The binder covers a two-part surface on an IDEAL domain-containing protein from Bacillaceae. One part is built around a strand and its neighboring loops. The other is a helical face, rich in leucines and edged with aspartates, that leads into the C-terminal tail.

Target sequence: METDAKTFSKGEWIKVVNTRLKGYTGYIVNRLLEDGYKVKITRDPDGKSIEATIWIGVEDIASFDEGVEEDDLLTLIDLALATNDKQWFLELTEQLPEELPF

Starting binder, a 93-residue minibinder: SERELRRLRRRLERIERRFRGGADLTEVARELKSFVEDLNRFIERAGLGFEAGRISERTIEWLEENPRMLRFFISRKLENYRNTVELVVRLLN

The two are predicted to dock like this:
């Protein structure tokens, strides 16, 4: 099995494969020095929504490309808010169903 | 300490009751903003190695003009913070 180190890009989806957060999933916010990453965790291992930022090494994460199509809109809304992109946020929220839970 | 965590959990529950009870949405959002600051101080002191998602005043200001979206935002934050507190409990045990 190949063991070549992988580098991840901003916005790439990952799963935590080691540490006490094994099984949590999220996306790369940015790369840090010395092969580390700032990651926004968006789901726990049971699929429940969470929002946690972690700092983690490349050896403790792996690519995660399981289909997230039905939740993509909500995740993009969270990203627009995190990046202070008001126009993108407004565009995304126009796609939400009118009957939101309260 | 365990006592401080219990106080944080009850504070979040109180904010959720205010939200469900029709409190002013901007006030609720600011209460959550203050809550997560205290939660993150607890997380840091406990050495748990993560940070819960903060709420910026800018985001609240953007959403004040769109009450439907502000309500959605608060609901998502409440869900996320409930699950974050559960993670904190798991990591302390």
């Amino acid at each position: 099995m190949e063991t070549d180190a992988k580098t991840f890009s901003k916005g790439e989806w990952i799963k935590v494969v080691n540490t006490r957060l094994k099984g949590y999933t999220g996306y790369i916010v940015n790369r840090l020095l010395e092969d580390g990453y700032k990651v926004k965790i968006t789901r726990d291992p049971d699929g429940k929504s969470i929002e946690a930022t972690i700092w983690i090494g490349v050896e403790d994460i792996a690519s995660f490309d399981e289909g997230v199509e039905e939740d993509d809109l909500l995740t993009l809304i969270d990203l627009a808010l995190a990046t202070n992109d008001k126009q993108w946020f407004l565009e995304l929220t126009e796609q939400l169903p009118e009957e939101l839970p309260f | 300490s365990e006592r401080e965590l219990r106080r944080l959990r009850r504070r979040l529950e109180r904010i959720e009751r205010r939200f469900r009870g029709g409190a002013d949405l901007t006030e609720v959002a600011r209460e959550l903003k203050s809550f997560v600051e205290d939660l993150n101080r607890f997380i840091e002191r406990a050495g748990l190695g993560f940070e819960a998602g903060r709420i910026s005043e800018r985001t609240i200001e953007w959403l004040e003009e769109n009450p439907r979206m502000l309500r959605f935002f608060i609901s998502r934050k409440l869900e996320n913070y409930r699950n974050t507190v559960e993670l904190v409990v798991r990591l302390l045990n």

Every structure here is computed, and every verdict on binding comes from a prediction of the interface rather than a measurement. Substitutions are always in the binder, and each trial builds on the running best, which at first is the starting binder.

## Trial 1: R58S, R68V, K77H

Binder Arg58, in helix 3, rests against target Asn84. In helix 4, Arg68 hydrogen-bonds to the backbone of target Pro97 and touches Leu100, while Lys77 forms a salt bridge with target Glu51.

As long as these substitutions are included, the binder is predicted to underperform the running best. No reliable pose emerges. Removing three positive charges may be costly against an acidic target, but their effects can't be separated.

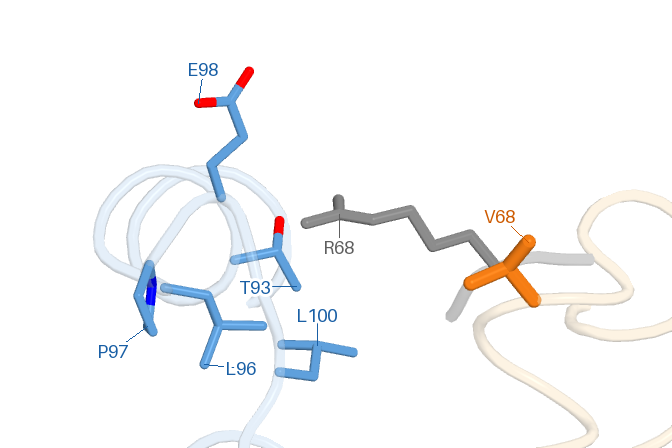
R68V beside target Pro97 and Leu100, with the old side chain gray, the new one orange and target residues blue. Dashes in these pictures mark polar contacts in a single prediction; the text counts only contacts that most of the models share.

## Trial 2: E51D

The binder's loop residue Glu51 makes a backbone-to-backbone hydrogen bond with target Thr53 and leans on Trp55.

Applied to the running best, E51D disfavors predicted binding, and the complex can't be placed with confidence. Aspartate keeps the charge but is one methylene shorter, so it may reach the tryptophan less well.

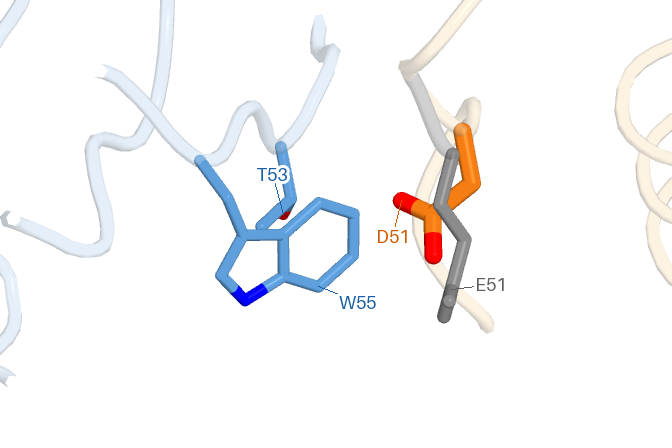
E51D, laid onto the earlier pose, near target Thr53 and Trp55.

## Trial 3: E51K

The same binder glutamate, next to target Thr53 and Trp55, now becomes lysine.

The E51K variant's affinity is estimated to be far lower than that of the running best, again without a trustworthy pose. Lysine has ample length yet fares worse than aspartate, which suggests that charge matters here as well as reach.

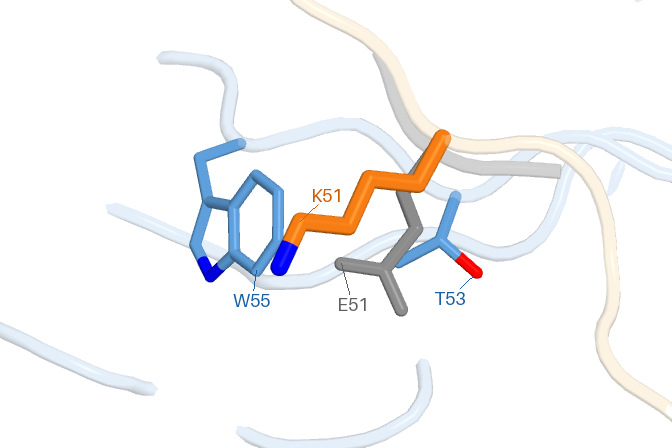
E51K near target Thr53 and Trp55.

## Trial 4: T84V

Binder Thr84, in helix 4, only grazes target Ile50 and Glu51.

Computationally, the binder carrying T84V binds comparably to the running best, so the threonine stays. Valine, similar in shape but nonpolar, settles against target Ile50. That gain is apparently too small to matter.

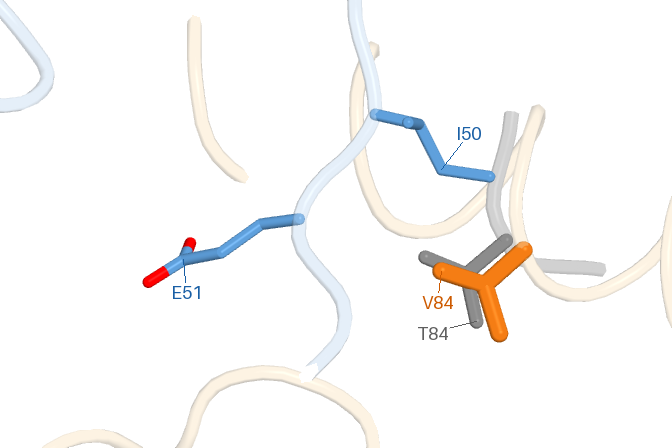
T84V beside target Ile50 and Glu51.

## Trial 5: R58Q, M69L, V85I

Binder Arg58 touches target Asn84, and Met69, in helix 4, lies across target Phe89, Thr93 and Leu96. Binder Val85 has no consistent partner on the target.

Relative to the running best, this variant is predicted to bind better, and all three substitutions carry forward. Leu69 touches target Thr93, while Gln58 and Ile85 make no lasting contact, so the contacts don't explain the gain. Leucine's lower flexibility or better packing within the binder might contribute.

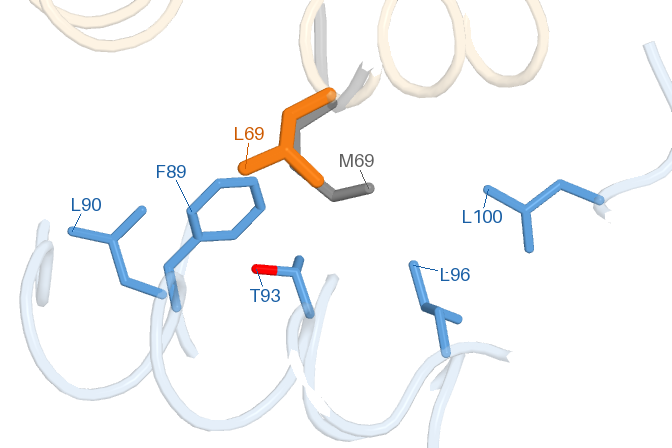
M69L among target Phe89, Thr93 and Leu96.

## Trial 6: F73W

Binder Phe73, in helix 4, touches target Leu81 in the starting design but has no stable contact in the running best.

In this binder, F73W boosts predicted binding and is kept. Trp73 hydrogen-bonds to target Asp78, and binder Leu69 shifts from target Thr93 to Phe89. The indole NH is the likely reason: tryptophan remains a large aromatic residue while offering the carboxylate a donor that phenylalanine lacks.

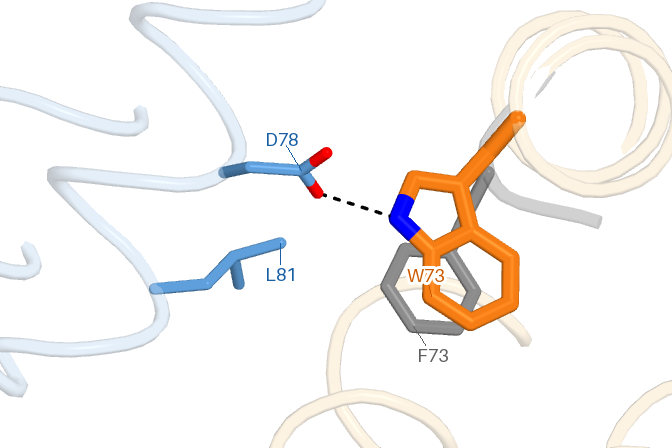
F73W beside target Asp78 and Leu81.

## Trial 7: F50K, K77P, R90Q, L91F

The binder's loop residue Phe50 sits against target Ala52. Along helix 4, Lys77 pairs with target Glu51, Arg90 hydrogen-bonds to target Tyr24, and Leu91 meets target Arg20 through packing and a backbone hydrogen bond.

With these substitutions included, the binder is expected to fall far short of the running best. It has no dependable pose. A mid-helix proline and a charge in place of a hydrophobic contact are both plausible causes.

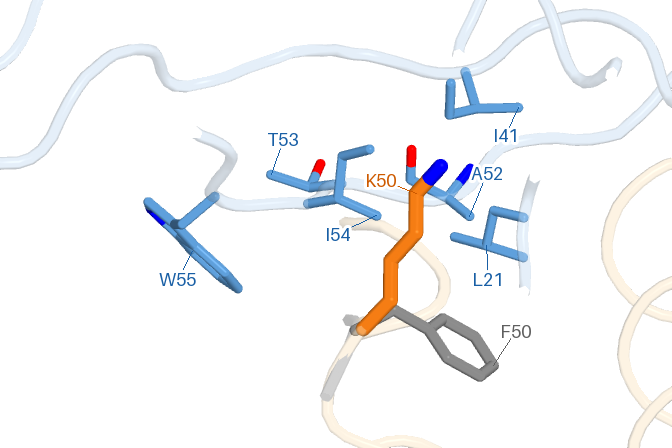
F50K, laid onto the earlier pose, near target Ala52 and Ile54.

## Trial 8: F50Y

Binder Phe50, against target Ala52, gains just a hydroxyl group.

Applied to the running best, F50Y strongly disfavors predicted binding. Tyr50 still touches target Ala52, and binder Thr59 even picks up target Leu81, so the contacts don't account for the drop. Perhaps the site is too snug or too nonpolar for a hydroxyl.

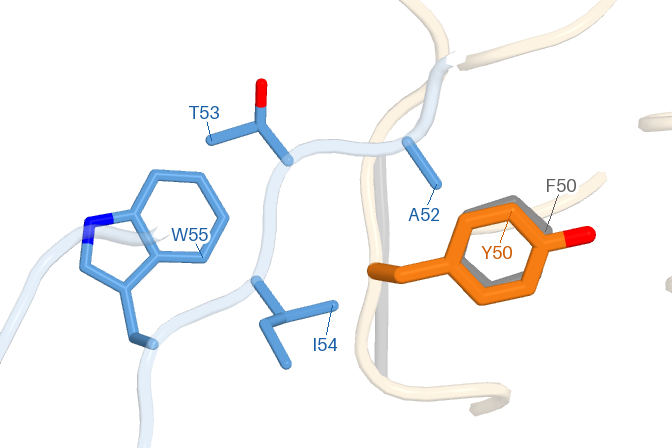
F50Y beside target Ala52, Thr53 and Ile54.

## Trial 9: E51G, A52Y, Q58E, E79Q

In the binder's loop, Glu51 contacts target Thr53 and Trp55, and Ala52 brushes target Glu51. Binder Gln58 by now hydrogen-bonds to target Asn84, and binder Glu79 lies against target Ser49.

This variant's affinity is estimated to be much lower than that of the running best, and its placement is uncertain. A flexible glycine followed by a bulky tyrosine could disturb the loop's backbone pairing, though the other substitutions may share the blame.

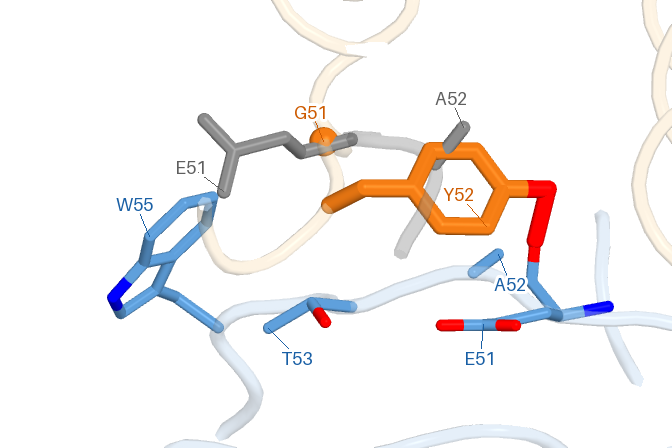
E51G and A52Y near target Glu51, Thr53 and Trp55.

## Trial 10: E51D, W62E, N66D, F72A

Binder Glu51 still contacts target Thr53 and Trp55. Trp62, in helix 3, spreads over target Leu81, Asn84, Asp85, Lys86 and Phe89. The binder's loop residue Asn66 has no regular partner, and Phe72, in helix 4, touches target Leu74 and Leu100.

Computationally, this variant binds favorably compared with the running best, and all four substitutions carry forward. Asp51 keeps the bond to target Thr53 but lets go of Trp55. Glu62 retains only target Leu81, Asp66 makes no steady contact, and Ala72 still reaches both target leucines.

Elsewhere, binder Ser75 gains target Phe102, Arg76 trades target Leu74 for a hydrogen bond to Ser49, and Lys77 comes near the like-charged target Lys40. Binder Gly53 loses its backbone bond to target Glu51, and Leu69 loses target Leu96.

Removing two bulky rings may let the helices seat differently, but no single substitution can take the credit. E51D alone was unfavorable in an earlier background, so it may be a passenger or depend on its companions.

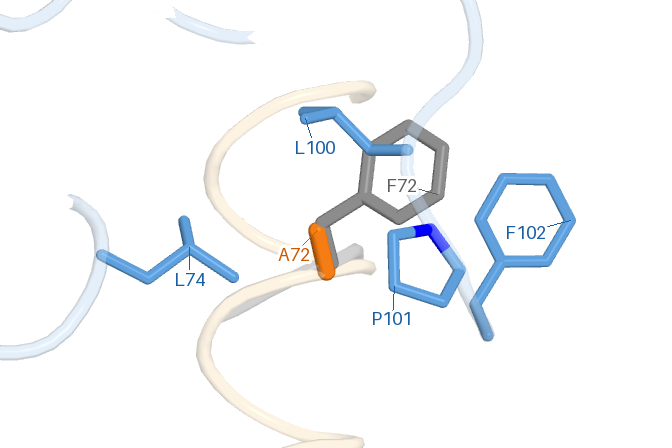
F72A beside target Leu74, Leu100 and Phe102.

## Trial 11: S75E

Binder Ser75, in helix 4, lies against the target's C-terminal Phe102.

Relative to the running best, S75E is predicted to bind worse. Glu75 keeps that contact, but neighboring Arg76 loses target Ser49 and its salt bridge to Asp72, while gaining packing against Asp71. The added carboxylate may divert the arginine or be repelled by this acidic part of the target.

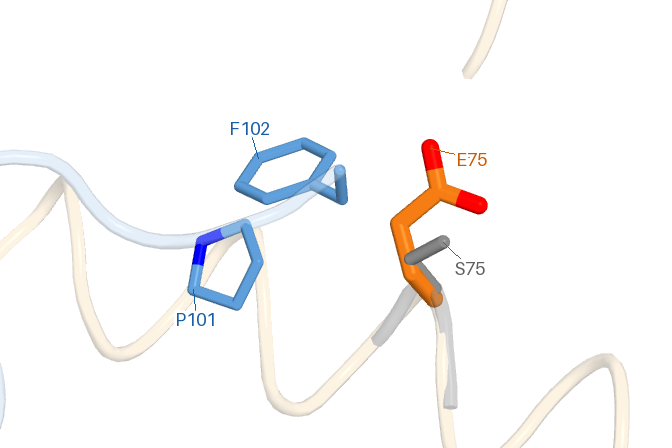
S75E beside target Pro101 and Phe102.

## Trial 12: N83M

Binder Asn83, in helix 4, hydrogen-bonds to the backbone of target Ser49 and rests on Ile50.

In this binder, N83M sharply reduces predicted binding. The pose changes, and Met83 ends up against target Glu51. An exposed strand backbone suits a polar partner, and methionine can't reproduce the amide's hydrogen bond, which probably helps hold the helix in register.

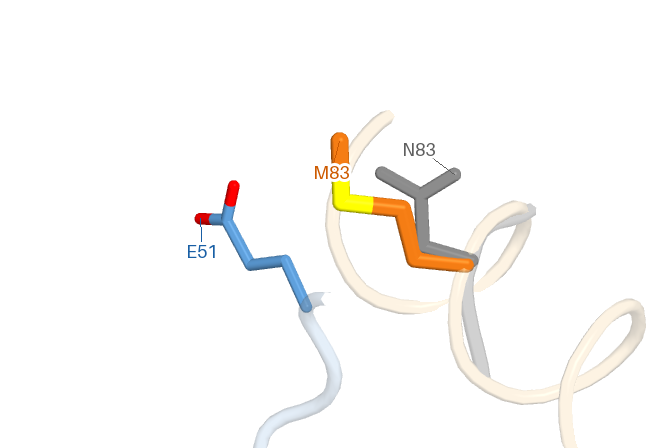
N83M near target Glu51, with the old binder laid onto the new pose.

## Trial 13: G53L, K77P, L91F

The binder's loop residue Gly53 skims target Glu51 and Thr53. Binder Lys77 bridges target Glu51 and Asp78, close to Lys40, and binder Leu91 touches target Arg20.

As long as this trio is included, the binder is predicted to trail the running best badly. In an altered pose, Leu53 meets target Lys38, Thr53 and Ile54, and Phe91 meets target Arg20, Leu21 and Tyr24. Pro77 loses hold of the target. The new packing presumably can't offset lost salt bridges and a proline in the helix.

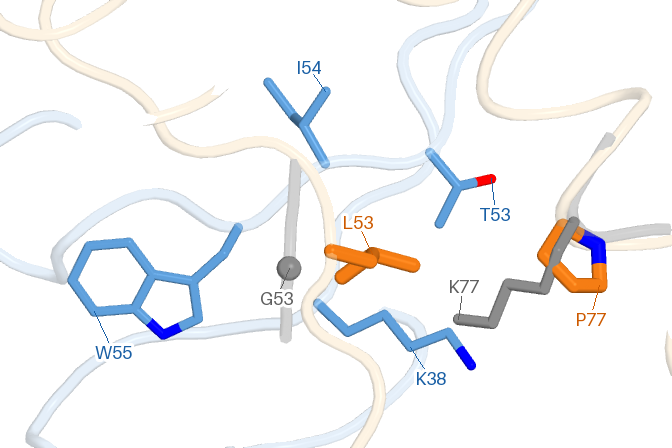
G53L and K77P, with target Lys38, Thr53 and Ile54 drawn and the old binder laid onto the new pose.

## Trial 14: R20N, F50W, K77R, L91I

Binder Arg20, in helix 1, makes glancing contact with target Phe102. Binder Phe50 sits on target Ala52, Lys77 pairs with target Glu51 and Asp78, and Leu91 touches the target's own Arg20.

Applied to the running best, this set heavily disfavors predicted binding. The binder repositions, with Trp50 against target Leu21, Ile54 and Ile56, and Ile91 against target Arg20 and Leu21. Neither Asn20 nor Arg77 holds a contact. The larger ring may not fit the original site, which would agree with F50Y, but it isn't tested alone.

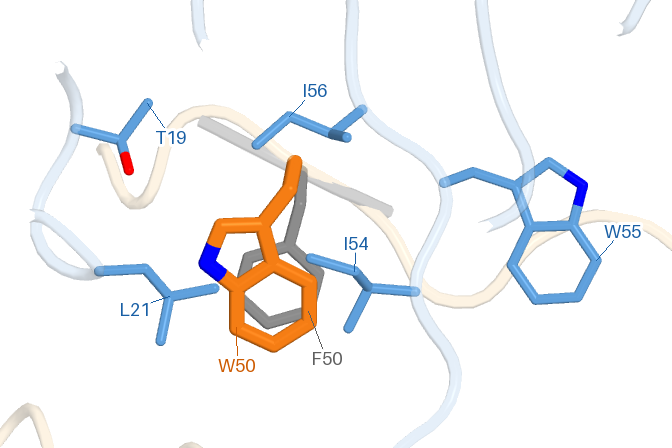
F50W near target Leu21, Ile54 and Ile56, with the old binder laid onto the new pose.

## Trial 15: D51F, A72T, L91S

Binder Asp51 pairs with the backbone of target Thr53, Ala72 sits against target Leu74 and Leu100, and Leu91 touches target Arg20.

The variant's affinity is estimated to be far below that of the running best, and no convincing pose results. The loop loses its acid, while two nonpolar contact residues become polar. Any of these changes could be responsible.

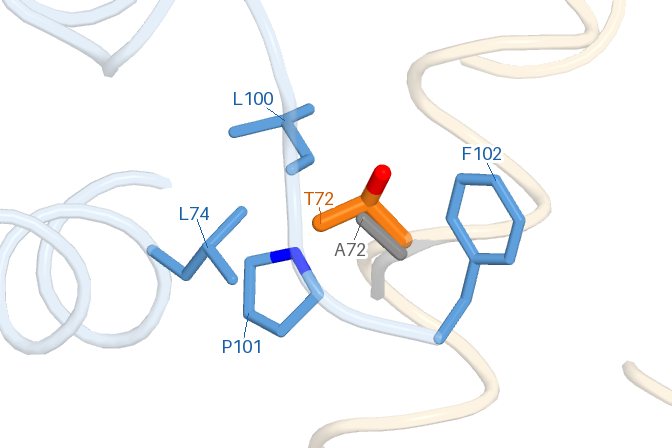
A72T, laid onto the earlier pose, near target Leu74 and Leu100.

## Trial 16: G53S, N83L, T84S, L91A

Binder Gly53 lies at the fringe of target Glu51 and Thr53. Binder Asn83 and Thr84 hydrogen-bond to the backbones of target Ser49 and Glu51, respectively, and Leu91 leans on target Arg20.

Computationally, this variant binds very unfavorably compared with the running best, with no well-defined pose. Leucine, like methionine, can't replace the hydrogen bond of Asn83. That loss might suffice, although the other substitutions could add to it.

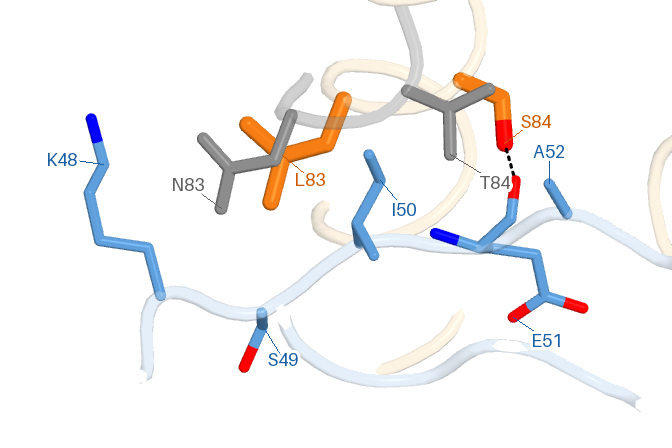
N83L and T84S along target Ser49, Ile50 and Glu51.

## Trial 17: E62L, L63M, K77H, T84V

Binder Glu62 and Leu63, in helix 3, both touch target Leu81. Binder Lys77 bridges target Glu51 and Asp78, and Thr84 bonds to the backbone of that same glutamate.

Relative to the running best, this combination is predicted to bind much worse. Leu62 moves to target Phe89, Met63 only brushes target Ile77 and Leu81, His77 hydrogen-bonds to target Glu51, and Val84 touches target Ile50. Binder Ala72 gains target Phe102 and Arg76 gains Thr75, but binder Leu69, Arg76 and Asn80 each give up a contact.

The polar network around target Glu51 appears weakened, since a mostly neutral histidine stands in poorly for lysine. T84V was neutral earlier, but it now removes a hydrogen bond that was absent then.

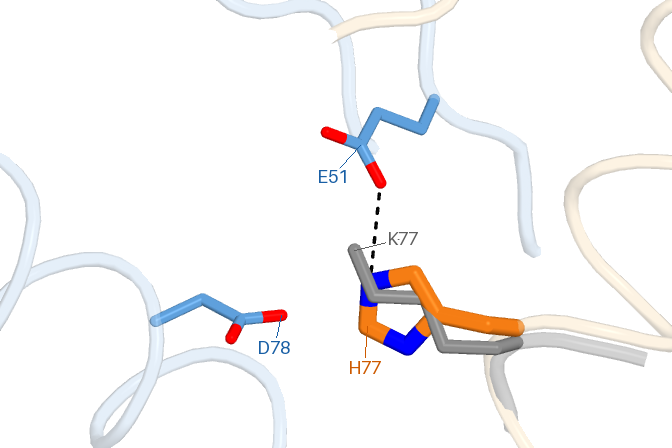
K77H beside target Glu51 and Asp78.

## Trial 18: D51L, T59M, A72V, S75W

Binder Asp51 bonds to target Thr53, and Thr59, in helix 3, touches target Leu81. Binder Ala72 meets target Leu74 and Leu100, and Ser75 meets target Phe102.

In this binder, these substitutions greatly reduce predicted binding. The pose shifts: Met59 reaches target Asn84 and Lys86, Val72 moves to target Phe89, Thr93 and Leu96, and Trp75 covers target Leu74, Pro101 and Phe102. Leu51 is left without a steady partner. Added bulk may displace the helices at the expense of the loop's backbone pairing.

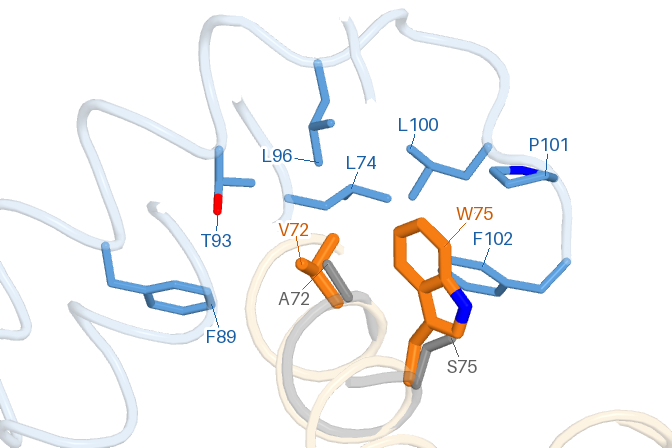
A72V and S75W near target Leu74, Phe89 and Phe102, with the old binder laid onto the new pose.

## Trial 19: E37R, E62W, D66N, R71E

Binder Glu37, in helix 2, and Asp66 have no persistent target contacts. Binder Glu62 touches target Leu81, and Arg71, in helix 4, lies against target Phe102.

With these substitutions included, the binder is expected to lag far behind the running best, and its pose is unresolved. Two of them undo part of trial 10, but the accompanying charge reversals prevent a clean test. Glu71 could well be repelled by the target's acidic tail.

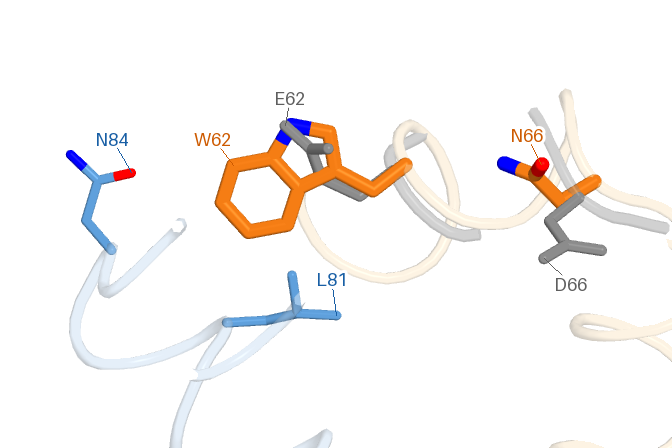
E62W and D66N, laid onto the earlier pose, with target Leu81 and Asn84 drawn.

## The overall best design

The best design comes from trial 10 and carries E51D, R58Q, W62E, N66D, M69L, F72A, F73W and V85I. It is predicted to bind far better than the starting binder, with a confidently modelled interface.

Final sequence: SERELRRLRRRLERIERRFRGGADLTEVARELKSFVEDLNRFIERAGLGFDAGRISEQTIEELEEDPRLLRAWISRKLENYRNTIELVVRLLN

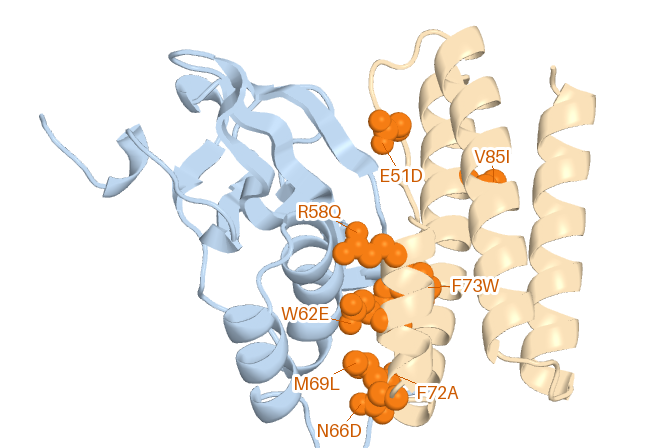
The whole final complex, with the target pale blue, the binder pale orange and side chains that differ from the start as orange spheres.

## What this target wants

Along the target's strand, the predictions favor polar partners. Binder Asn80, Asn83 and Thr84 hydrogen-bond to the backbone from target Ser49 to Glu51, and Asn83 has the most direct support. The binder's loop does best with phenylalanine at 50, against target Ala52, and an acidic residue at 51, whose backbone pairs with target Thr53.

For the target's acidic residues, the modelled interface uses positive charges and hydrogen-bond donors. Binder Arg76 serves target Asp71 and Asp72, Lys77 serves Glu51 and Asp78, and Trp73 also bonds to Asp78. F73W is the only gain traced to a single substitution.

The nonpolar patches are covered by modest side chains. Binder Thr59, Glu62 and Leu63 meet target Leu81, Leu69 meets Ile77 and Phe89, and Ala72 meets Leu74 and Leu100. At the far end of helix 4, binder Leu87, Arg90 and Leu91 engage target Leu21, Tyr24 and Arg20, respectively. These preferences are less certain, since none is tested alone.

The predictions argue against tyrosine at binder position 50, lysine at 51, glutamate at 75 and methionine at 83. More tentatively, they disfavor replacing Lys77, especially with proline, and adding hydrophobic bulk at the cost of the hydrogen bonds and salt bridges.